Q: Which surface of the target, a DUF6685 family protein from Escherichia coli, does this nanobody cover?
Target: MVVPEVQNLISKEDIPHFSCDITDIQGISASKSEMYDIGDIYEFPLLRCPGLVTPVNEEHLRENMQYWELRLHRMRFAEYPWTERKLYWLNEGGSHHFAAARYQACRLGISVPLTGRLSRFHVNMQMVSALCQQWQLFAI
Starting nanobody: QVQLVESGGGLVQPGGRLRLSCAASGFTSSILNMQWYRQSPGTERELVAAIGMSSRSTDYGDSVKGRFTISRDNAKTTVYLEMNSLKPEDTATYYCSAEAIGGLYWGRGTQVTVSS

In silico complex, binder last:
Amino acid sequence: MVVPEVQNLISKEDIPHFSCDITDIQGISASKSEMYDIGDIYEFPLLRCPGLVTPVNEEHLRENMQYWELRLHRMRFAEYPWTERKLYWLNEGGSHHFAAARYQACRLGISVPLTGRLSRFHVNMQMVSALCQQWQLFAI
Amino acid sequence: QVQLVESGGGLVQPGGRLRLSCAASGFTSSILNMQWYRQSPGTERELVAAIGMSSRSTDYGDSVKGRFTISRDNAKTTVYLEMNSLKPEDTATYYCSAEAIGGLYWGRGTQVTVSS
Repeated sequence: MVVPEVQNLISKEDIPHFSCDITDIQGISASKSEMYDIGDIYEFPLLRCPGLVTPVNEEHLRENMQYWELRLHRMRFAEYPWTERKLYWLNEGGSHHFAAARYQACRLGISVPLTGRLSRFHVNMQMVSALCQQWQLFAI
Repeated sequence: QVQLVESGGGLVQPGGRLRLSCAASGFTSSILNMQWYRQSPGTERELVAAIGMSSRSTDYGDSVKGRFTISRDNAKTTVYLEMNSLKPEDTATYYCSAEAIGGLYWGRGTQVTVSS
């Protein structure tokens, strides 16, 4: 049995001109423990940073969006097939301000456009099928 | 009424320079991020440069790094693109865009032509 290289099972497509709304973001690449502990980007700011969330109004949303670590000029996003293709923001700090702004935009029904680069990951289904057939032959 | 108006385009020889301007008006709140895109017929729009309006932090497309510089005025209503060492490949319509709370806005574009 020949096992394919791991990098050939997962491929990456780069999309240099990606646009979305802040409420399309379903995850943040903050620390893994923060993501696991909360499990929901909508509830994250209410639990971790309520002072950035309230009051919920457009001025406060603007203040959160102007926080320098959001790096609006060079944002990066990712989409993973194993997370039901949820859209992630790949942050370099600023997770609390971003999550608070997202919550506020959602509550206010206000569009907040984001632009940046998207990394879309794919699983090679032909390789997965071939490996599954090979393993079935050995798992008697 | 929200408007973005580009200016400063024109015909220039290879190795020349141009300065584009994008004037923003009618915005009810601060603009968060402004960008320059370009497009040649039959192609998709390409990011040229971006600037965070509060931070002045910048990013550039790979093909223009070191040749183009994006900046803004102190009033945060005008963005500039300084274009140096222009090449025939830089020929395109250049569009300004603005990200503000409530929407993404586009200008009508200004033509840049680099030819002998």

A: It covers the target's helical Glu58 to Gln66, the loop from Leu72 to Arg74, and Ser111 to Thr115, where a loop becomes a strand. Numbering is sequential along each chain, with no antibody scheme. All structures and binding effects here are computed, not measured.

Q: Binder Ser54 rests on target Gln66, and Ile101 on target Glu58, Leu61 and Arg62. S54N with I101L: good idea or bad idea for binding?

A: Neither, really. Predicted binding holds steady, so the starting design remains the current lead. Asn54 has no lasting contact, while Leu101 keeps those partners and adds target Val112, suggesting that either aliphatic shape fits.

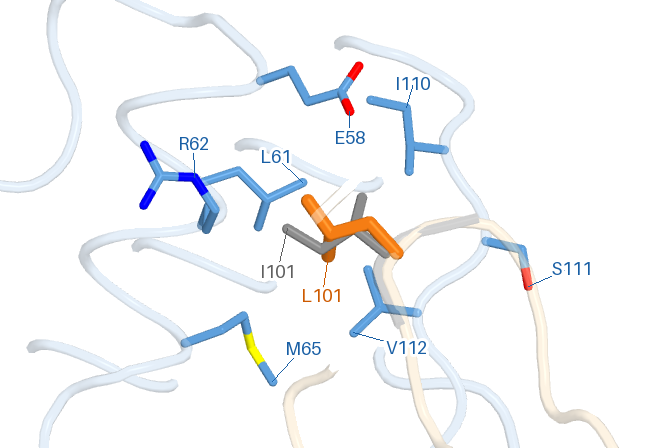
I101L near target Glu58, Leu61, Arg62 and Val112, with the old side chain gray, the new one orange and target residues blue. Throughout, dashed lines are the polar contacts of just the one model drawn; a bond that most other predictions lack is treated as absent in the text.

Q: Binder Ser57 touches target His73; Glu99 lies against target Pro113 and Thr115, hydrogen-bonding to the latter. Is the S57D, E99I design stronger or weaker than the current lead?

A: Stronger, by prediction, and it becomes the current lead. Asp57 stays on His73, and Ile99 keeps both neighbors without the hydrogen bonds. A nonpolar side chain may cost less to bury there, though either substitution could be responsible.

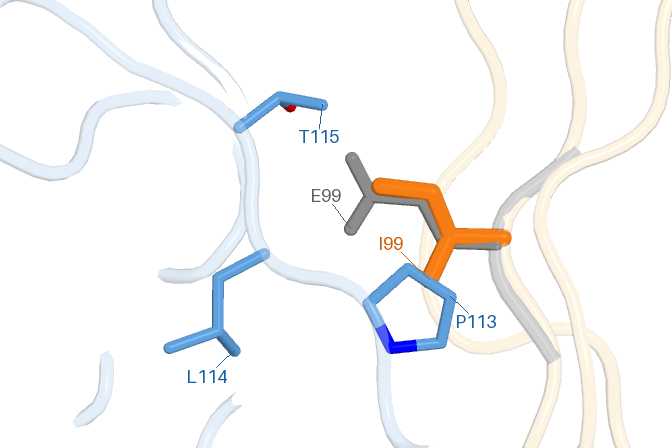
E99I beside target Pro113 and Thr115.

Q: Binder Asp57 meets target His73, and Asp59 target Arg74. Do D57T and D59W push affinity up or down?

A: Down, in the model. Both new residues reach target Trp68, but the nanobody shifts and loses hydrogen bonds to target Leu72 and Thr115. Added bulk or lost negative charge near Arg74 could explain it.

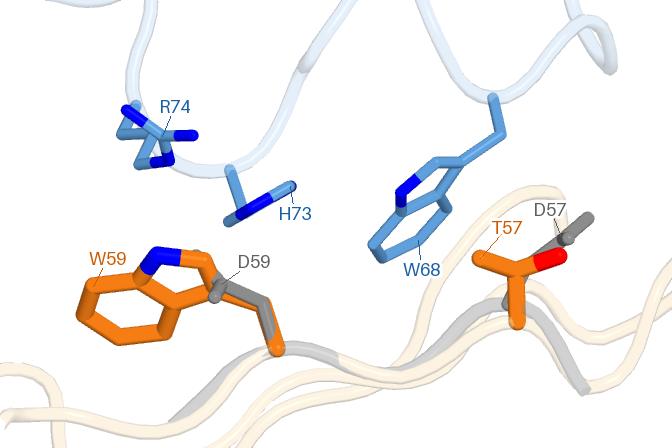
D57T and D59W near target Trp68, His73 and Arg74, with the old binder overlaid on the new pose.

Q: Binder Ser30 grazes target Arg62 and Gln66. Is S30T a good idea?

A: Predicted binding holds steady, so Ser30 stays. Thr30 leans on Arg62 and hydrogen-bonds to Gln66, perhaps too near the rim to matter.

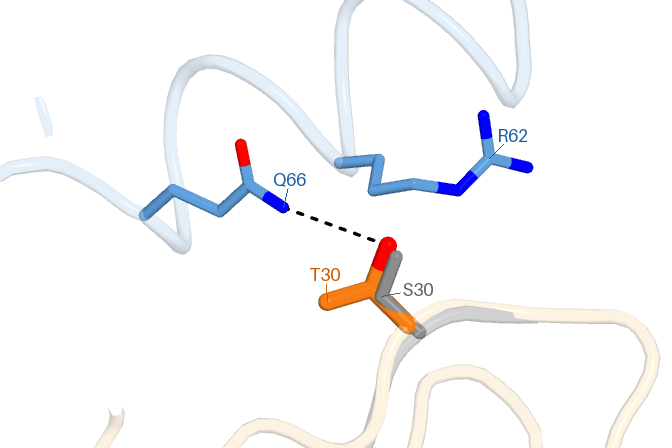
S30T with target Arg62 and Gln66.

Q: Binder Leu32 sits against target Met65 and Leu72. Does L32Y make a stronger binder or a weaker one?

A: Neither; it is expected to bind equivalently, and Leu32 stays. Tyr32 keeps both contacts and hydrogen-bonds to the backbone of target Pro113. The ring apparently does the same nonpolar job.

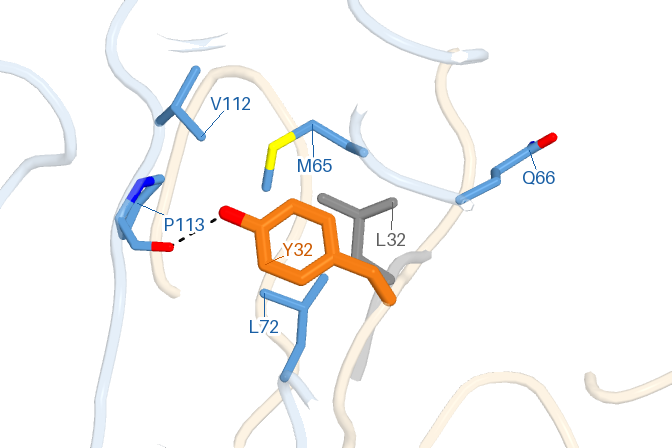
L32Y among target Met65, Leu72 and Pro113.

Q: Binder Ser30 brushes target Arg62 and Gln66, and Asn33 hydrogen-bonds to the backbone of target Leu72. Which way do S30Y and N33W move affinity?

A: Sharply down, the predictions say. Tyr30 reaches Arg62 and Trp33 covers Leu72 and target His73, but binder Gln35 loses its hydrogen bond to target Thr115. The two rings may crowd the interface.

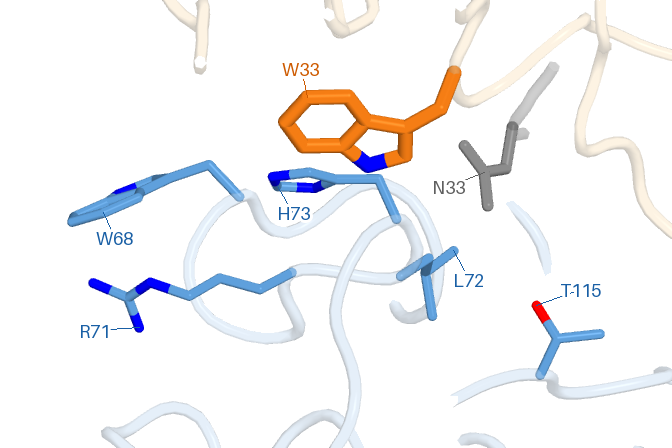
N33W near target Leu72, His73 and Thr115.

Q: Binder Ser29 just reaches target Glu58, as Ala100 does target Pro113. S29R with A100P: good idea or bad?

A: Bad idea; predicted binding drops steeply. Arg29 forms a salt bridge with Glu58 but approaches the like-charged target Arg62. Pro100 makes no stable contact, and binder Ile99 leaves target Thr115. Repulsion or a proline-distorted CDR3 could be responsible.

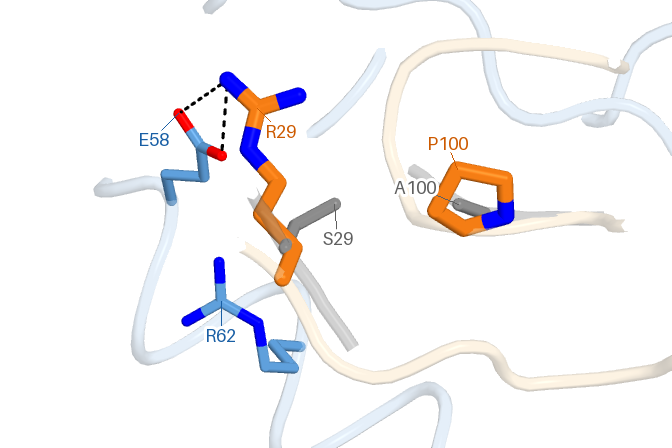
S29R and A100P, with target Glu58 and Arg62.

Q: Binder Ile101 lies on target Leu61 and Arg62. Is the I101E design stronger or weaker?

A: Much weaker, as modelled. Glu101 forms a salt bridge with Arg62 but leaves Leu61, and the nanobody moves, pulling its Leu32 off target Met65 and Leu72. The ion pair seems a poor replacement for nonpolar packing.

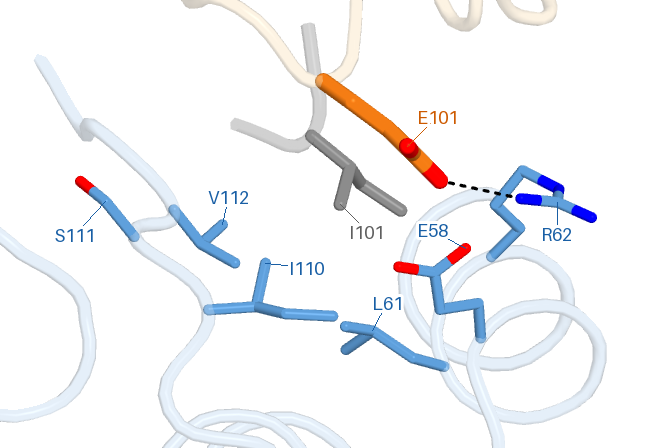
I101E near target Glu58, Leu61 and Arg62.

Q: Binder Ser30 skims target Arg62 and Gln66, while Asn33 bonds to target Leu72's backbone. Do S30D and N33R send affinity up or down?

A: Far down, by prediction. No reliable binding arrangement emerges, so contacts cannot explain it. Arginine may be too long and charged for position 33, but its effect is not isolated.

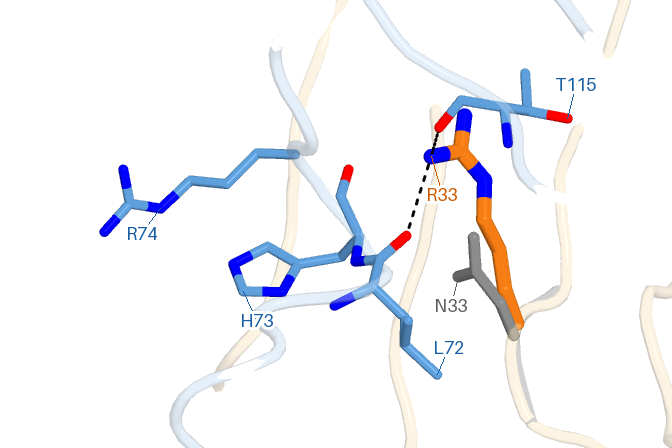
N33R with target Leu72, His73 and Arg74.

Q: Binder Ala50 sits against target His73, which binder Thr58 only grazes. Are A50P and T58R a good idea?

A: A bad one; computed binding drops. Both positions touch His73 much as before, yet the binder loses its hydrogen bond to target Thr115 and its contact with target Arg74. Proline may disturb the strand leading into CDR2.

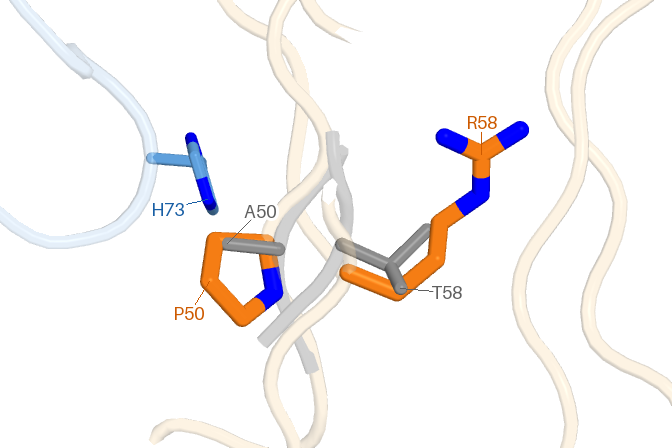
A50P and T58R beside target His73.

Q: Binder Ala50 touches target His73, and Ile101 target Leu61 and Arg62. Stronger or weaker with A50K and I101Y?

A: Far weaker in the predictions, with no trustworthy placement on the target. Either larger side chain might overfill its site, but there are no dependable contacts to judge by.

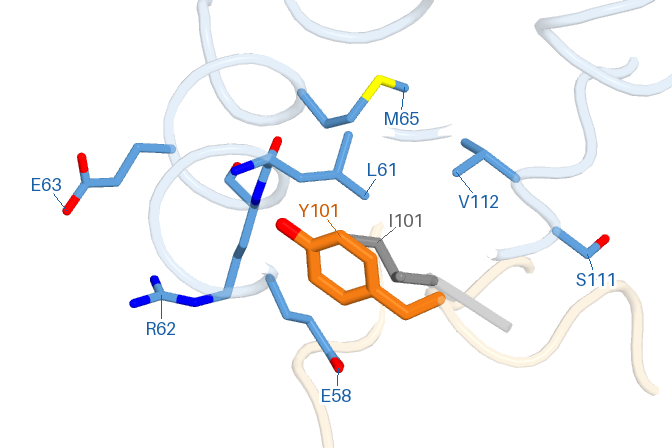
I101Y overlaid on the earlier design's pose, near target Glu58, Leu61 and Arg62.

Q: Binder Leu32 contacts target Met65 and Leu72, and Ala50 target His73. Up or down with L32G and A50S?

A: Predicted affinity goes steeply down, and the complex is too uncertain to read. Glycine removes the nonpolar bulk that leucine and tyrosine both supply, a plausible cause, though Ser50 may contribute.

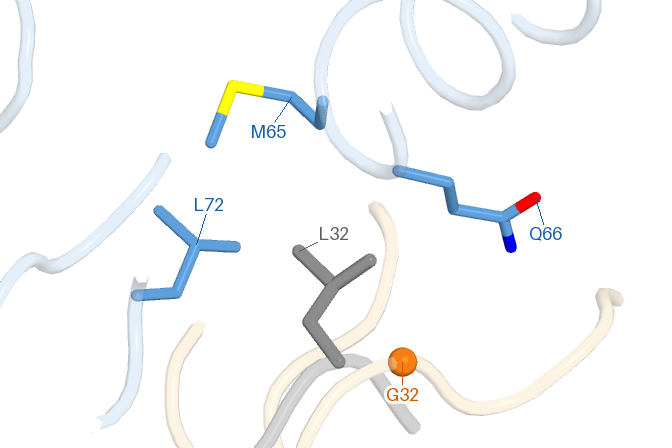
L32G near target Met65, Gln66 and Leu72.

Q: Binder Gly52 makes only glancing contact with target His73. G52A: good idea or bad?

A: Good idea; predicted affinity rises, and this becomes the current lead. Ala52 settles against His73, although binder Leu32 loses touch with target Leu72. The added methyl probably fills a small gap and may steady CDR2.

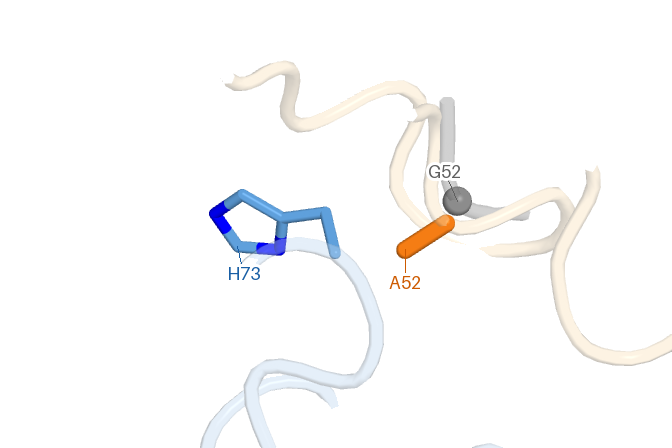
G52A beside target His73.

Q: Binder Asn33 touches target Leu72 and bonds to its backbone; Ala100 brushes target Pro113. Does N33L with A100L bind more strongly or more weakly?

A: More strongly, as computed, making it the current lead. Leu33 gives up the hydrogen bond and lies against Leu72 and target His73, while Leu100 only skims target Ser111 and Pro113. That hints at a nonpolar fit at position 33, less bulky than tryptophan, though neither substitution appears alone.

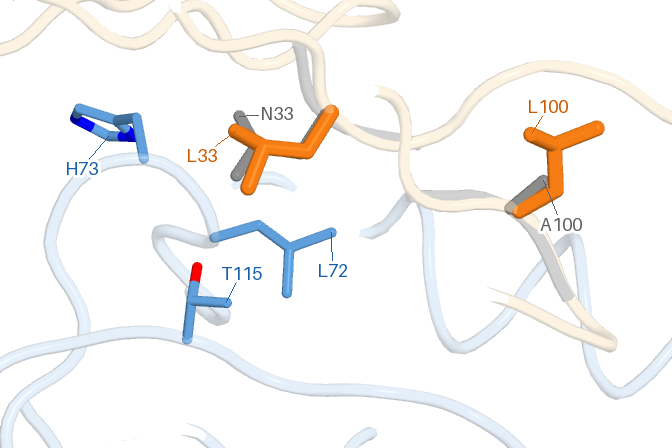
N33L and A100L, with target Leu72, His73 and Thr115.

Q: Binder Ser54 rests on target Gln66, and Ile99 on target Pro113. Do S54T and I99Y raise or lower affinity?

A: They are predicted to lower it. Thr54 keeps Gln66, while Tyr99 reaches target Leu72 and hydrogen-bonds to the backbone of target Pro113 and Thr115. However, the nanobody shifts, its Asp57 and Asp59 leaving target His73 and Arg74 respectively. The ring may be too large.

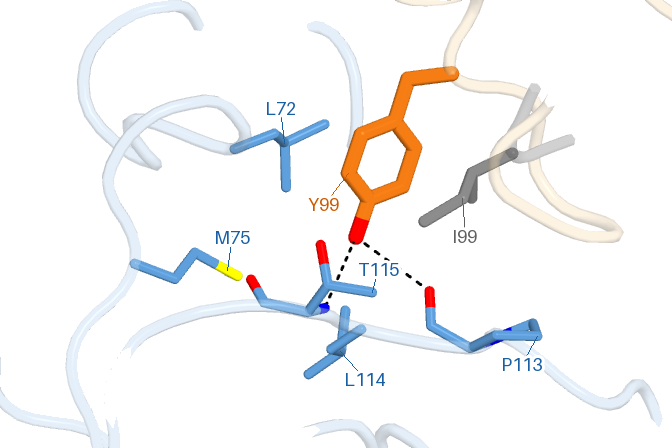
I99Y among target Leu72, Pro113 and Thr115.

Q: Binder Leu100 lightly touches target Ser111 and Pro113. Is L100I a good idea or a bad one?

A: Neither, really. Expected binding holds steady, and Leu100 stays. Ile100 only grazes Pro113, so branching here probably matters little.

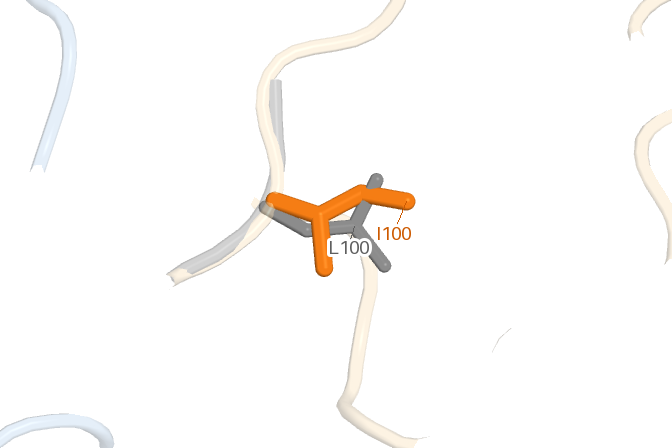
L100I, with no target residue near enough to draw.

Q: Which design comes out best overall?

A: The one carrying N33L, G52A, S57D, E99I and A100L. Its predicted binding is far better than the starting design's, and its interface is modelled with confidence.
Its sequence is: QVQLVESGGGLVQPGGRLRLSCAASGFTSSILLMQWYRQSPGTERELVAAIAMSSRDTDYGDSVKGRFTISRDNAKTTVYLEMNSLKPEDTATYYCSAILIGGLYWGRGTQVTVSS

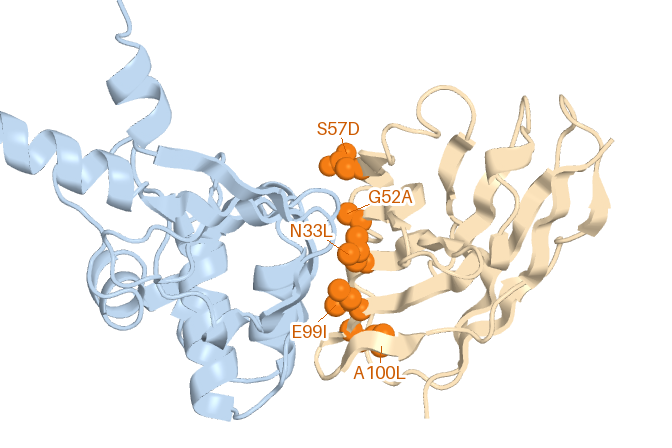
The whole final complex, with the target pale blue, the binder pale orange and side chains that differ from the start as orange spheres.

Q: What does this target want from a binder?

A: The predictions favor closely fitted, mostly nonpolar side chains. Around target His73, that means binder Leu33 and small alanines at 50 and 52, alongside Asp57 and Asp59, which also meets target Arg74. Binder position 32 suits leucine or tyrosine against target Met65, position 99 isoleucine against target Pro113, and position 101 isoleucine or leucine against target Leu61 and Arg62. The favored designs also keep binder Gln35's hydrogen bond to target Thr115, and the best pairs binder Gly102's backbone with target Ser111.

The predictions argue against glutamate at binder position 101. Less certainly, because these come paired with other substitutions, they disfavor large rings at 33, 59, 99 and 101, long positive side chains at 33 and 50, proline at 50 and 100, and glycine at 32. A new salt bridge or hydrogen bond is not favored when it costs the packing around it.